Fitting a helical minibinder to a GIY-YIG domain protein

A binder for this site has to cover nonpolar side chains while accommodating the charged ones around them. Burying the first kind pays, but stripping water from the second is costly unless a polar partner takes its place. The target is a GIY-YIG domain-containing protein from the Patescibacteria group, possibly a single domain of it, and the site is a largely helical surface bordered by a strand and loops.

Target: MAYFVYMLLCEDGSYYTGITNDLVKRFRAHTQGLGASYTRSHRPVKIVYQESLPDKSSALKREHVVKQLTHAEKQLLCKAYVPQS

Starting binder: QPPPTREDVIRAFHEFRLLWRQLLGDRAAVRRINEKFGEPMDRAHEAPSYAGKVRILDQMIAEMRELIAQ

The predicted pose of the binder on its target:
């Protein structure tokens, strides 16, 4: 079962990193205040990074790595994540 | 040869991102990448033409490949 590692940009300029097997459902939960305690206190604006992994174990390992990035490193990662312009 | 298109720019960003993802678990590499590629990334986004964006991104891709080869 494929999983996603994703990162949200929050209203205050902070980032939230998580994993899910259903990105649309998970993002909706975050915007409804049903996602995580962090995103209830830091309103999510949009998904700014996503990566598909083959299983949950791989996604958890990648999530850990992404969470260790500094704010500036997360910014660069997001800038490299191409928007549909 | 036709001029670069928007799709060529998108493909170049994607290639840079894929190369970077190979190094995400290496803290020293990530730190070097952030120091080296922050300004060029901004210039790529700000460049006024697709050709300018692709030129900057292709240079960044070449430099990233050298970094990975080390």
């Amino acid at each position: 079962m494929a999983y996603f590692v994703y990162m949200l940009l929050c209203e205050d300029g902070s980032y939230y990193t998580g994993i899910t097997n259903d990105l649309v459902k998970r993002f909706r939960a975050h915007t409804q205040g049903l996602g995580a305690s962090y995103t209830r206190s830091h309103r999510p604006v949009k998904i700014v990074y996503q990566e598909s992994l083959p299983d949950k174990s791989s996604a958890l390992k990648r999530e850990h790595v992404v969470k260790q990035l500094t704010h500036a490193e997360k910014q660069l990662l997001c800038k490299a994540y191409v928007p549909q312009s | 040869q036709p001029p670069p298109t928007r799709e060529d720019v998108i493909r170049a960003f994607h290639e840079f991102r894929l190369l970077w993802r190979q190094l995400l678990g290496d803290r020293a590499a990530v730190r070097r990448i952030n120091e080296k590629f922050g300004e060029p990334m901004d210039r790529a986004h700000e460049a006024p033409s697709y050709a300018g964006k692709v030129r900057i991104l292709d240079q960044m891709i070449a430099e990233m490949r050298e970094l990975i080869a080390q």

All structures and binding outcomes here come from computational prediction, not from measurement.

The 70-residue binder presents two helices. The first lays Phe13, Phe16, Trp20 and Leu24 over a target surface that includes Leu69, Leu76, Leu77, Ala80 and Val82. The second adds Met41 and pairs Arg27 and Asp42 with the target's Glu73 and Lys79. Below, residues numbered up to 45 are the binder's, and those from 49 onward are the target's. Each trial alters the best design so far, called the parent.

Trial 1. Versus the parent, the variant changing leucine 24 to phenylalanine, arginine 27 to asparagine and methionine 41 to phenylalanine is probably a far weaker binder. In the parent, Leu24 rests on the target's Arg62 and Leu69, Arg27 pairs with Glu73, and Met41 lies across Leu76, Lys79 and Ala80. The variant cannot be placed reliably, so crowding by the rings and loss of the charge are both only suspects.

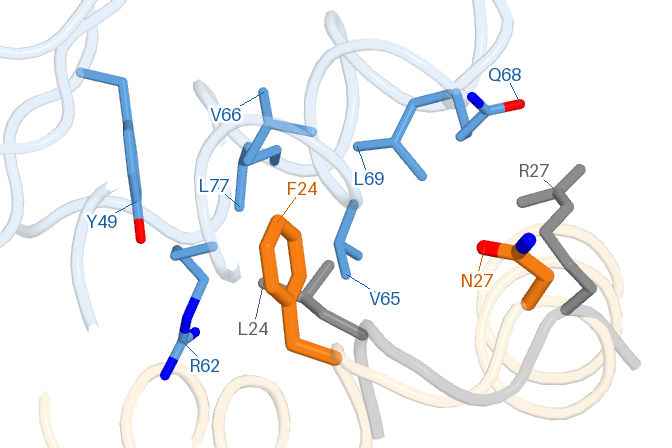
Leucine 24 to phenylalanine and arginine 27 to asparagine near target Arg62 and Leu69, with old side chains gray, new ones orange and target residues blue. Dashes in these pictures mark polar contacts in a single prediction; only those that persist from model to model count as bonds in the text.

Trial 2. As far as predicted binding goes, aspartate 42 to alanine is detrimental. Asp42, on the second helix, forms a salt bridge with the target's Lys79, whereas alanine makes no lasting contact. Leu24 also slips off Leu69. The charge pair appears to help in this parent.

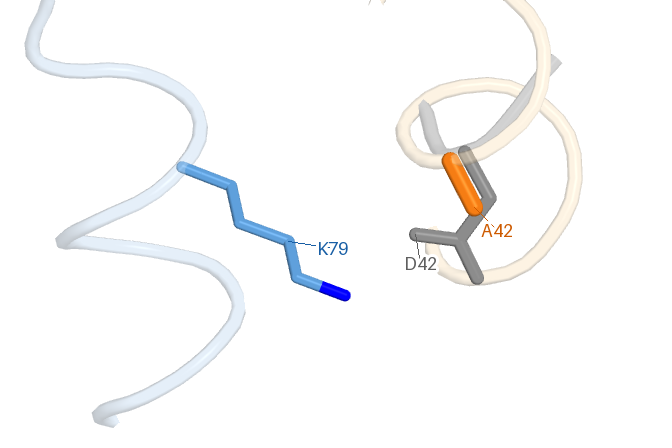
Aspartate 42 to alanine beside target Lys79.

Trial 3. With arginine 6 to serine, histidine 14 to isoleucine and isoleucine 33 to valine, modelled binding suffers severely. No dependable bound arrangement emerges. In the parent, Arg6 only grazes the target's Ser85, Ile33 grazes Leu76 and His14 has no regular partner, so the contacts do not explain the loss.

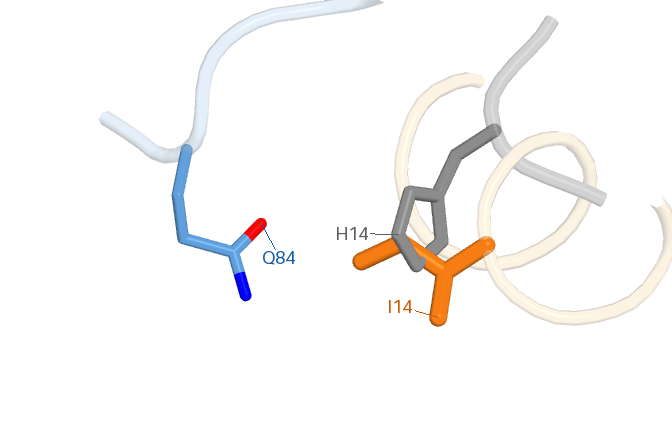
Histidine 14 to isoleucine near target Gln84.

Trial 4. Our model suggests that histidine 14 to valine hinders recognition of the target. Neither residue holds a contact, and Arg21 even gains a hydrogen bond to the target's Tyr49. Valine, like the isoleucine just tried, branches at the beta carbon, which may sit poorly at this point in the first helix.

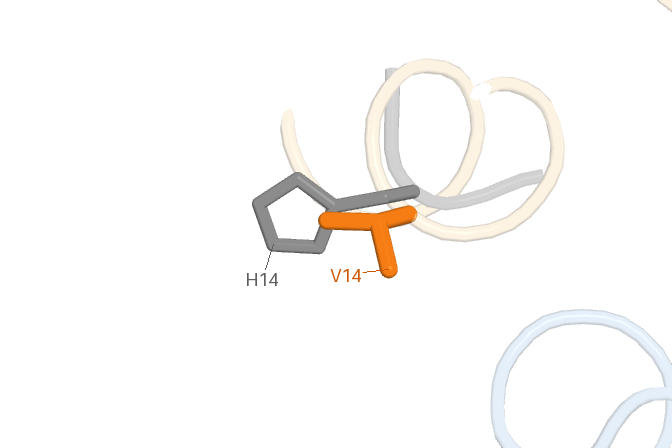
Histidine 14 to valine, with no target residue close enough to draw.

Trial 5. With glycine 25 to aspartate, arginine 27 to glutamine and aspartate 42 to glutamate in place, the binder is predicted to fall far short of the parent. Glu42 keeps the bridge to the target's Lys79, but neutral Gln27 gives up the one to Glu73, and Val30 leaves Leu69. Asp25 only brushes Arg62 and Val65. Either the lost charge pair or a stiffer loop without glycine could be responsible.

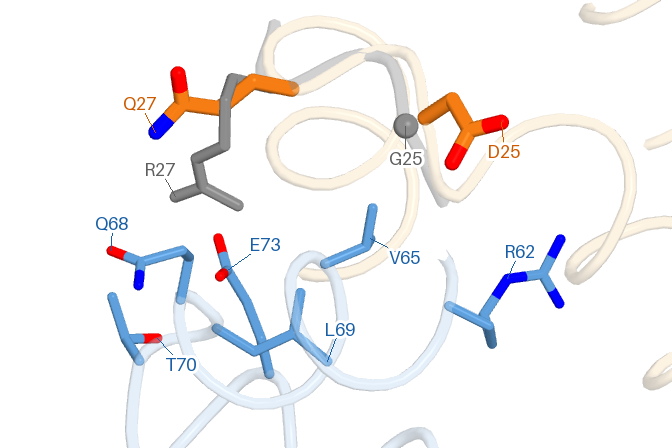
Arginine 27 to glutamine and glycine 25 to aspartate near target Arg62, Val65 and Glu73.

Trial 6. For leucine 24 to isoleucine with isoleucine 33 to alanine, the computed verdict is roughly neutral. Ile24 stays on the target's Arg62, adds a backbone hydrogen bond to it, and exchanges Leu69 for Val65 and Val66. Ala33 grazes Leu76 as isoleucine did. An aliphatic group of the same size seems acceptable at position 24, but the parent stands.

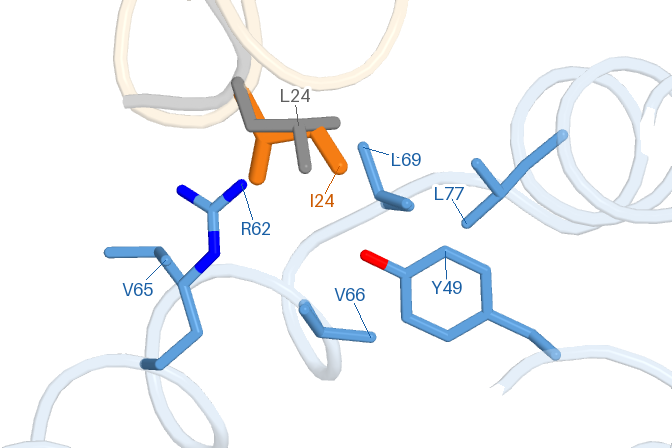
Leucine 24 to isoleucine among target Arg62, Val65, Val66 and Leu69.

Trial 7. Compared with the parent, the tryptophan 20 to phenylalanine variant is probably the stronger binder. The smaller ring, on the first helix, keeps the target's Leu76 and Leu77 while releasing Ala80. Arg17 now hydrogen-bonds to the Ala80 backbone, and His45 settles against Lys79. Trimming the ring may let both helices seat better. This variant becomes the parent.

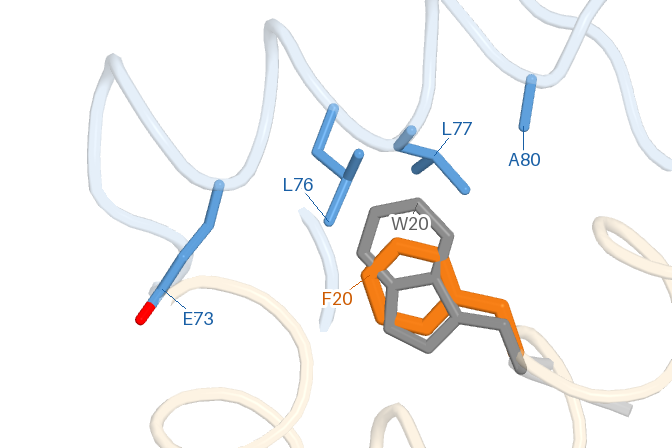
Tryptophan 20 to phenylalanine against target Leu76, Leu77 and Ala80.

Trial 8. Taken together, leucine 24 to tyrosine, asparagine 34 to tryptophan and phenylalanine 37 to isoleucine are predicted to be highly detrimental. Tyr24 hydrogen-bonds to the target's Arg62 and adds Val65 and Leu77, while Trp34 and Ile37 both press on Leu76. However, Val30 loses Leu69, and Arg21 lies near the like charge of Arg62. The extra bulk may enlarge the interface while spoiling its fit.

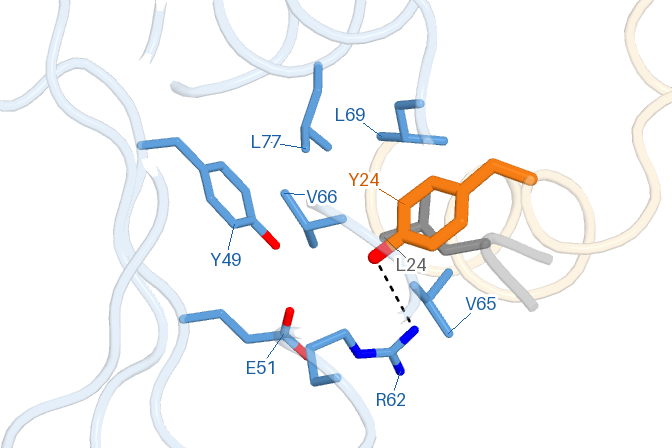
Leucine 24 to tyrosine among target Arg62, Val65, Leu69 and Leu77.

Trial 9. With leucine 24 to glutamine and methionine 41 to phenylalanine, predicted binding suffers greatly. The model finds no trustworthy complex. Glutamine would bring a polar amide to the target's Leu69, and a rigid ring may not follow Leu76, Lys79 and Ala80 as flexible methionine does. Phe41 also appears in trial 1, but is never tested alone.

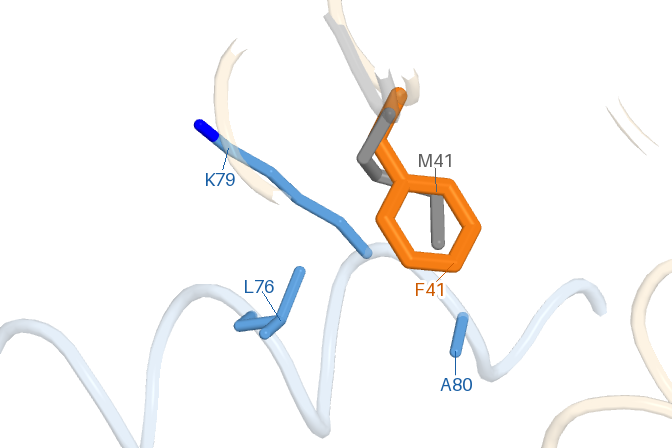
Methionine 41 to phenylalanine by target Leu76, Lys79 and Ala80, with the variant laid onto the parent's pose.

Trial 10. The model suggests that arginine 6 to glutamate with isoleucine 33 to histidine strongly hinders recognition. The variant's placement is uncertain, and the original side chains only skim the target's Ser85 and Leu76. A polar ring at position 33 might disturb the binder's own packing, though the contacts cannot settle this.

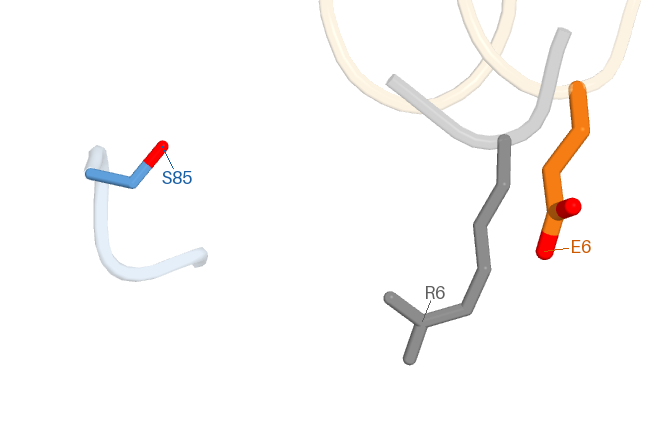
Arginine 6 to glutamate near target Ser85.

Trial 11. With valine 30 to leucine and aspartate 42 to glutamate in place, the binder is expected to underperform the parent. Leu30 keeps the target's Leu69 but loses Glu73, while Glu42 retains the Lys79 bridge. Ile33 and Phe37 gain Leu76, but Asn34 leaves Glu73, His45 stops packing on Lys79 and Arg17 loses its bond to Ala80. The longer side chains may reseat the second helix.

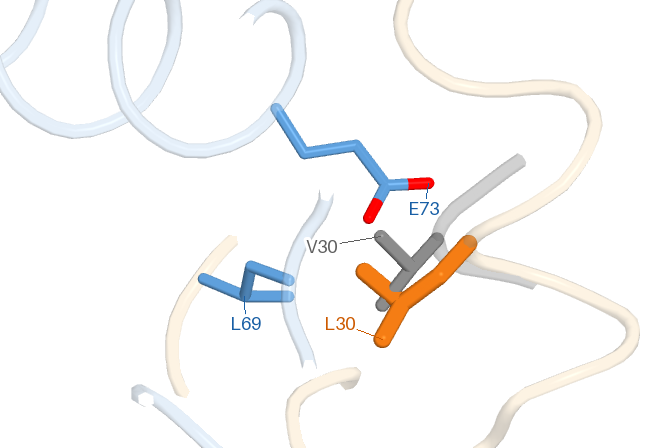
Valine 30 to leucine beside target Leu69 and Glu73.

Trial 12. Looking at arginine 21 to serine with aspartate 42 to tryptophan, the predicted verdict is about neutral. Ser21 keeps a backbone hydrogen bond to the target's Arg62 but abandons Tyr49 and Glu51, and Trp42 finds no lasting partner. The Lys79 bridge is thus dispensable here, unlike in trial 2. Removing a positive charge near Arg62 may compensate. The parent is retained.

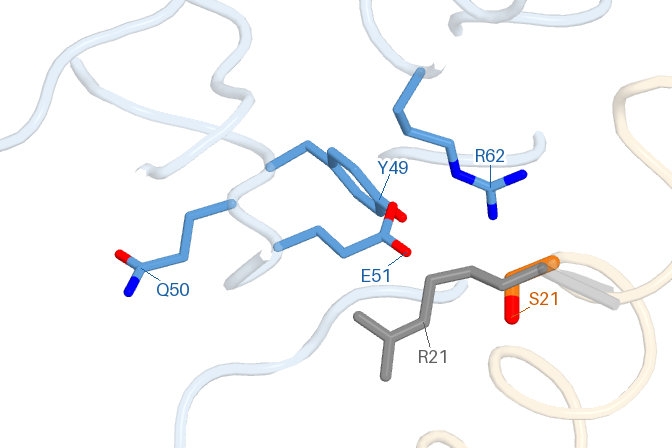
Arginine 21 to serine near target Tyr49, Glu51 and Arg62.

Trial 13. Against the parent, the variant changing phenylalanine 13 to tyrosine and glycine 25 to tyrosine is probably the weaker binder. Position 13 moves from the target's Val82 to Lys79, Ala80 and Pro83, while Tyr25 reaches Val65 and hydrogen-bonds to Arg62. Arg17 and His45 lose their bonds to the target backbone, and Val30 loses Leu69, which may outweigh the gains.

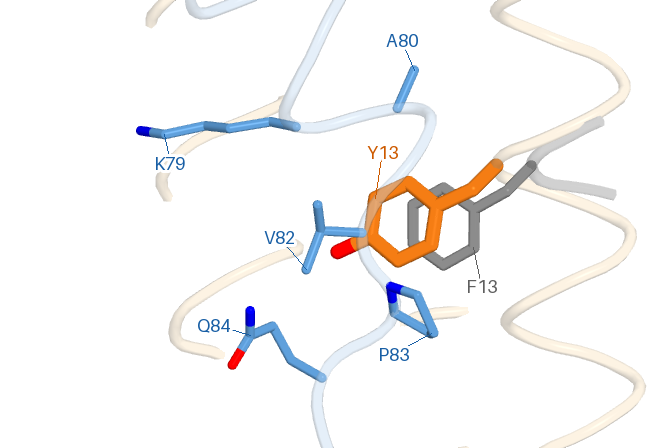
Phenylalanine 13 to tyrosine near target Lys79, Ala80, Val82 and Pro83.

Trial 14. For modelled binding, the combination of arginine 6 to glutamate, valine 30 to alanine and glycine 38 to alanine is detrimental. Ala30 hardly reaches the target's Leu69 and Glu73, which valine covers. Glu6 holds no contact, and Ala38, like glycine, only brushes Leu76. Leu24 also loses Arg62. Together with trial 11, this hints that valine is the right size at position 30.

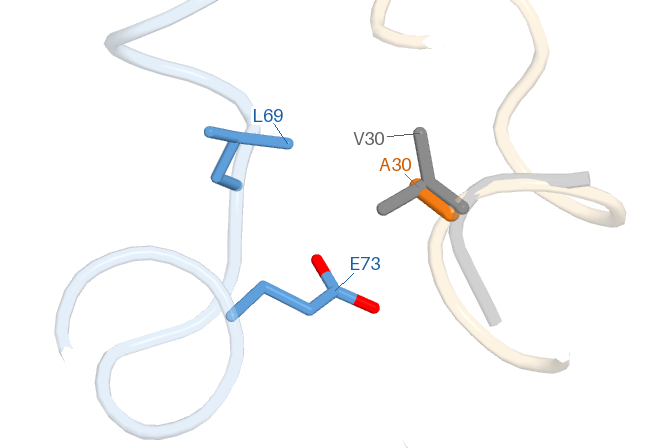
Valine 30 to alanine beside target Leu69 and Glu73.

Trial 15. With arginine 6 to asparagine, valine 9 to alanine and arginine 17 to tyrosine, predicted binding improves. Tyr17 keeps arginine's packing on the target's Ala80 and Tyr81, extends to Tyr49 and Leu77, and hydrogen-bonds to the backbone of Gln50 instead of Ala80. A ring with a polar tip suits such a nonpolar patch beside a strand. Asn6 and Ala9 hold no contacts, so Tyr17 is the likeliest contributor, though it is not isolated. All three are carried forward.

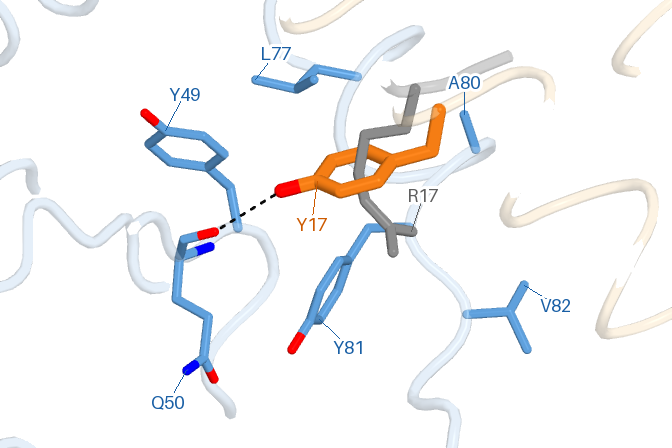
Arginine 17 to tyrosine among target Tyr49, Gln50, Leu77, Ala80 and Tyr81.

Trial 16. Our model suggests that isoleucine 10 to valine, arginine 21 to tryptophan and leucine 24 to tryptophan together greatly hinder recognition. Val10 gains a firmer hold on the target's Val82. Trp21 leaves Tyr49, Gln50 and Glu51 for Arg62, Val66 and Leu77, while Trp24 trades Arg62 for Val65. Tyr17 switches its hydrogen bond from Gln50 to Tyr49. Two indoles a helical turn apart may overfill this region.

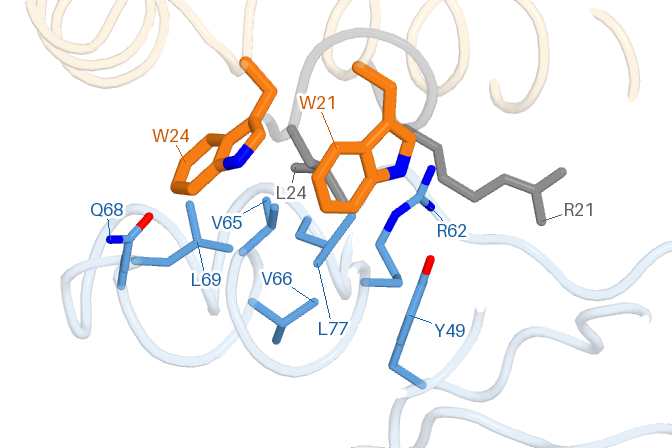
Arginine 21 to tryptophan and leucine 24 to tryptophan near target Arg62, Val65, Val66, Leu69 and Leu77.

Trial 17. With histidine 45 to aspartate in place, the binder is predicted to underperform the parent. His45 packs against the target's Lys79 and hydrogen-bonds to its backbone, whereas Asp45 scarcely meets it despite the opposite charge. The binder shifts, and Tyr17 loses Tyr49, Gln50 and Ala80. Histidine appears to anchor this end of the second helix in a way a short carboxylate cannot.

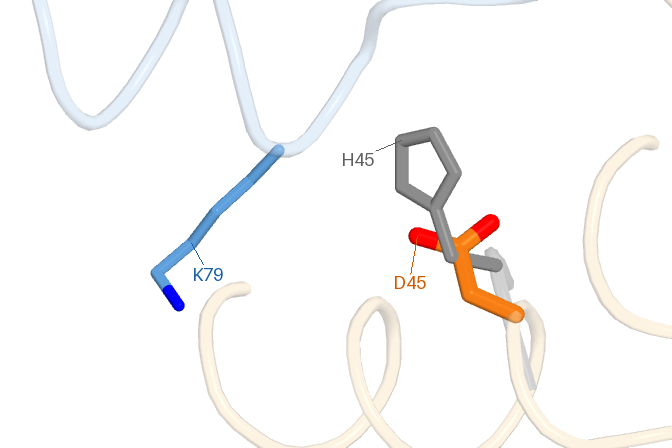
Histidine 45 to aspartate beside target Lys79, with the parent laid onto the variant's pose.

Trial 18. For tyrosine 17 to leucine, leucine 24 to glutamate and aspartate 42 to arginine, the computed verdict is strongly unfavorable. No reliable binding mode appears. Each change could plausibly hurt: Leu17 lacks the ring and hydroxyl that engage the target's Tyr49 and Gln50, Glu24 brings charge to Leu69, and Arg42 would face the like-charged Lys79.

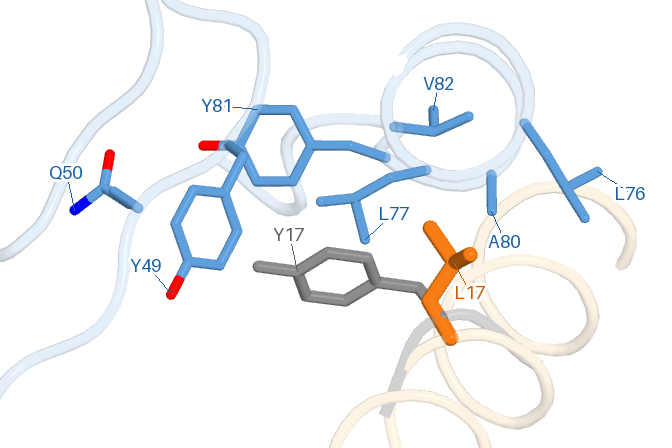
Tyrosine 17 to leucine near target Tyr49, Gln50 and Tyr81, with the variant laid onto the parent's pose.

Trial 19. Versus the parent, the variant changing asparagine 6 to arginine and glycine 38 to leucine is probably the stronger binder. Leu38 packs on the target's Gln75 and Leu76, filling space that glycine and alanine leave open. Asn34 gains a hydrogen bond to the Ala72 backbone and Leu24 reaches Leu77, although the bonds to Gln50 are lost. Arg6 holds no contact, so leucine is the more plausible cause. Both substitutions are kept.

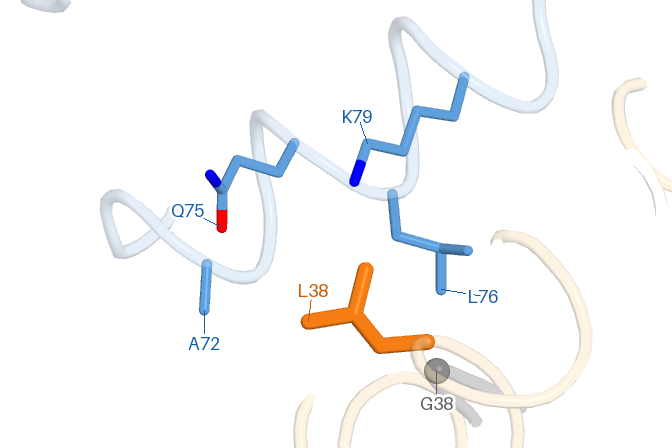
Glycine 38 to leucine against target Gln75 and Leu76.

The design from trial 19 is the best overall, with a confidently modelled interface and predicted binding far better than at the start. Position 6 has returned to arginine, leaving Ala9, Tyr17, Phe20 and Leu38 as the net changes.

Final binder: QPPPTREDAIRAFHEFYLLFRQLLGDRAAVRRINEKFLEPMDRAHEAPSYAGKVRILDQMIAEMRELIAQ

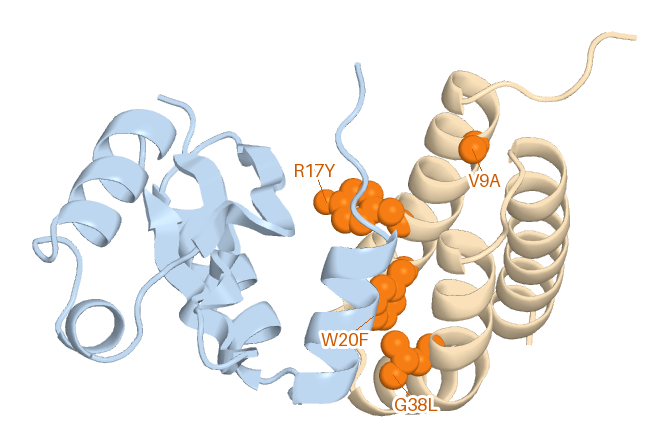
The final complex, with the target pale blue, the binder pale orange and side chains that differ from the start shown as orange spheres.

The predictions favor a closely fitted nonpolar cover for the target's Leu76, Leu77 and Ala80. On the binder, that means phenylalanine rather than tryptophan at 20 and, judging from combined substitutions, tyrosine at 17, leucine at 38 and flexible methionine at 41. Phe13 and Phe16 extend the cover, while a leucine-sized aliphatic group at 24 and valine at 30 close its other end.

At the rim, the predictions favor histidine at 45 against the target's Lys79, and they are consistent with keeping Arg27 opposite Glu73. Aspartate at 42 does better than alanine, although its salt bridge is not always needed. Features to avoid are beta-branched residues at 14, aspartate at 45 and, on less direct evidence, aromatic or polar residues at 24 and replacement of the loop's Gly25. In these models, added bulk helps where there is a gap to fill, and more contact alone does not make a better design.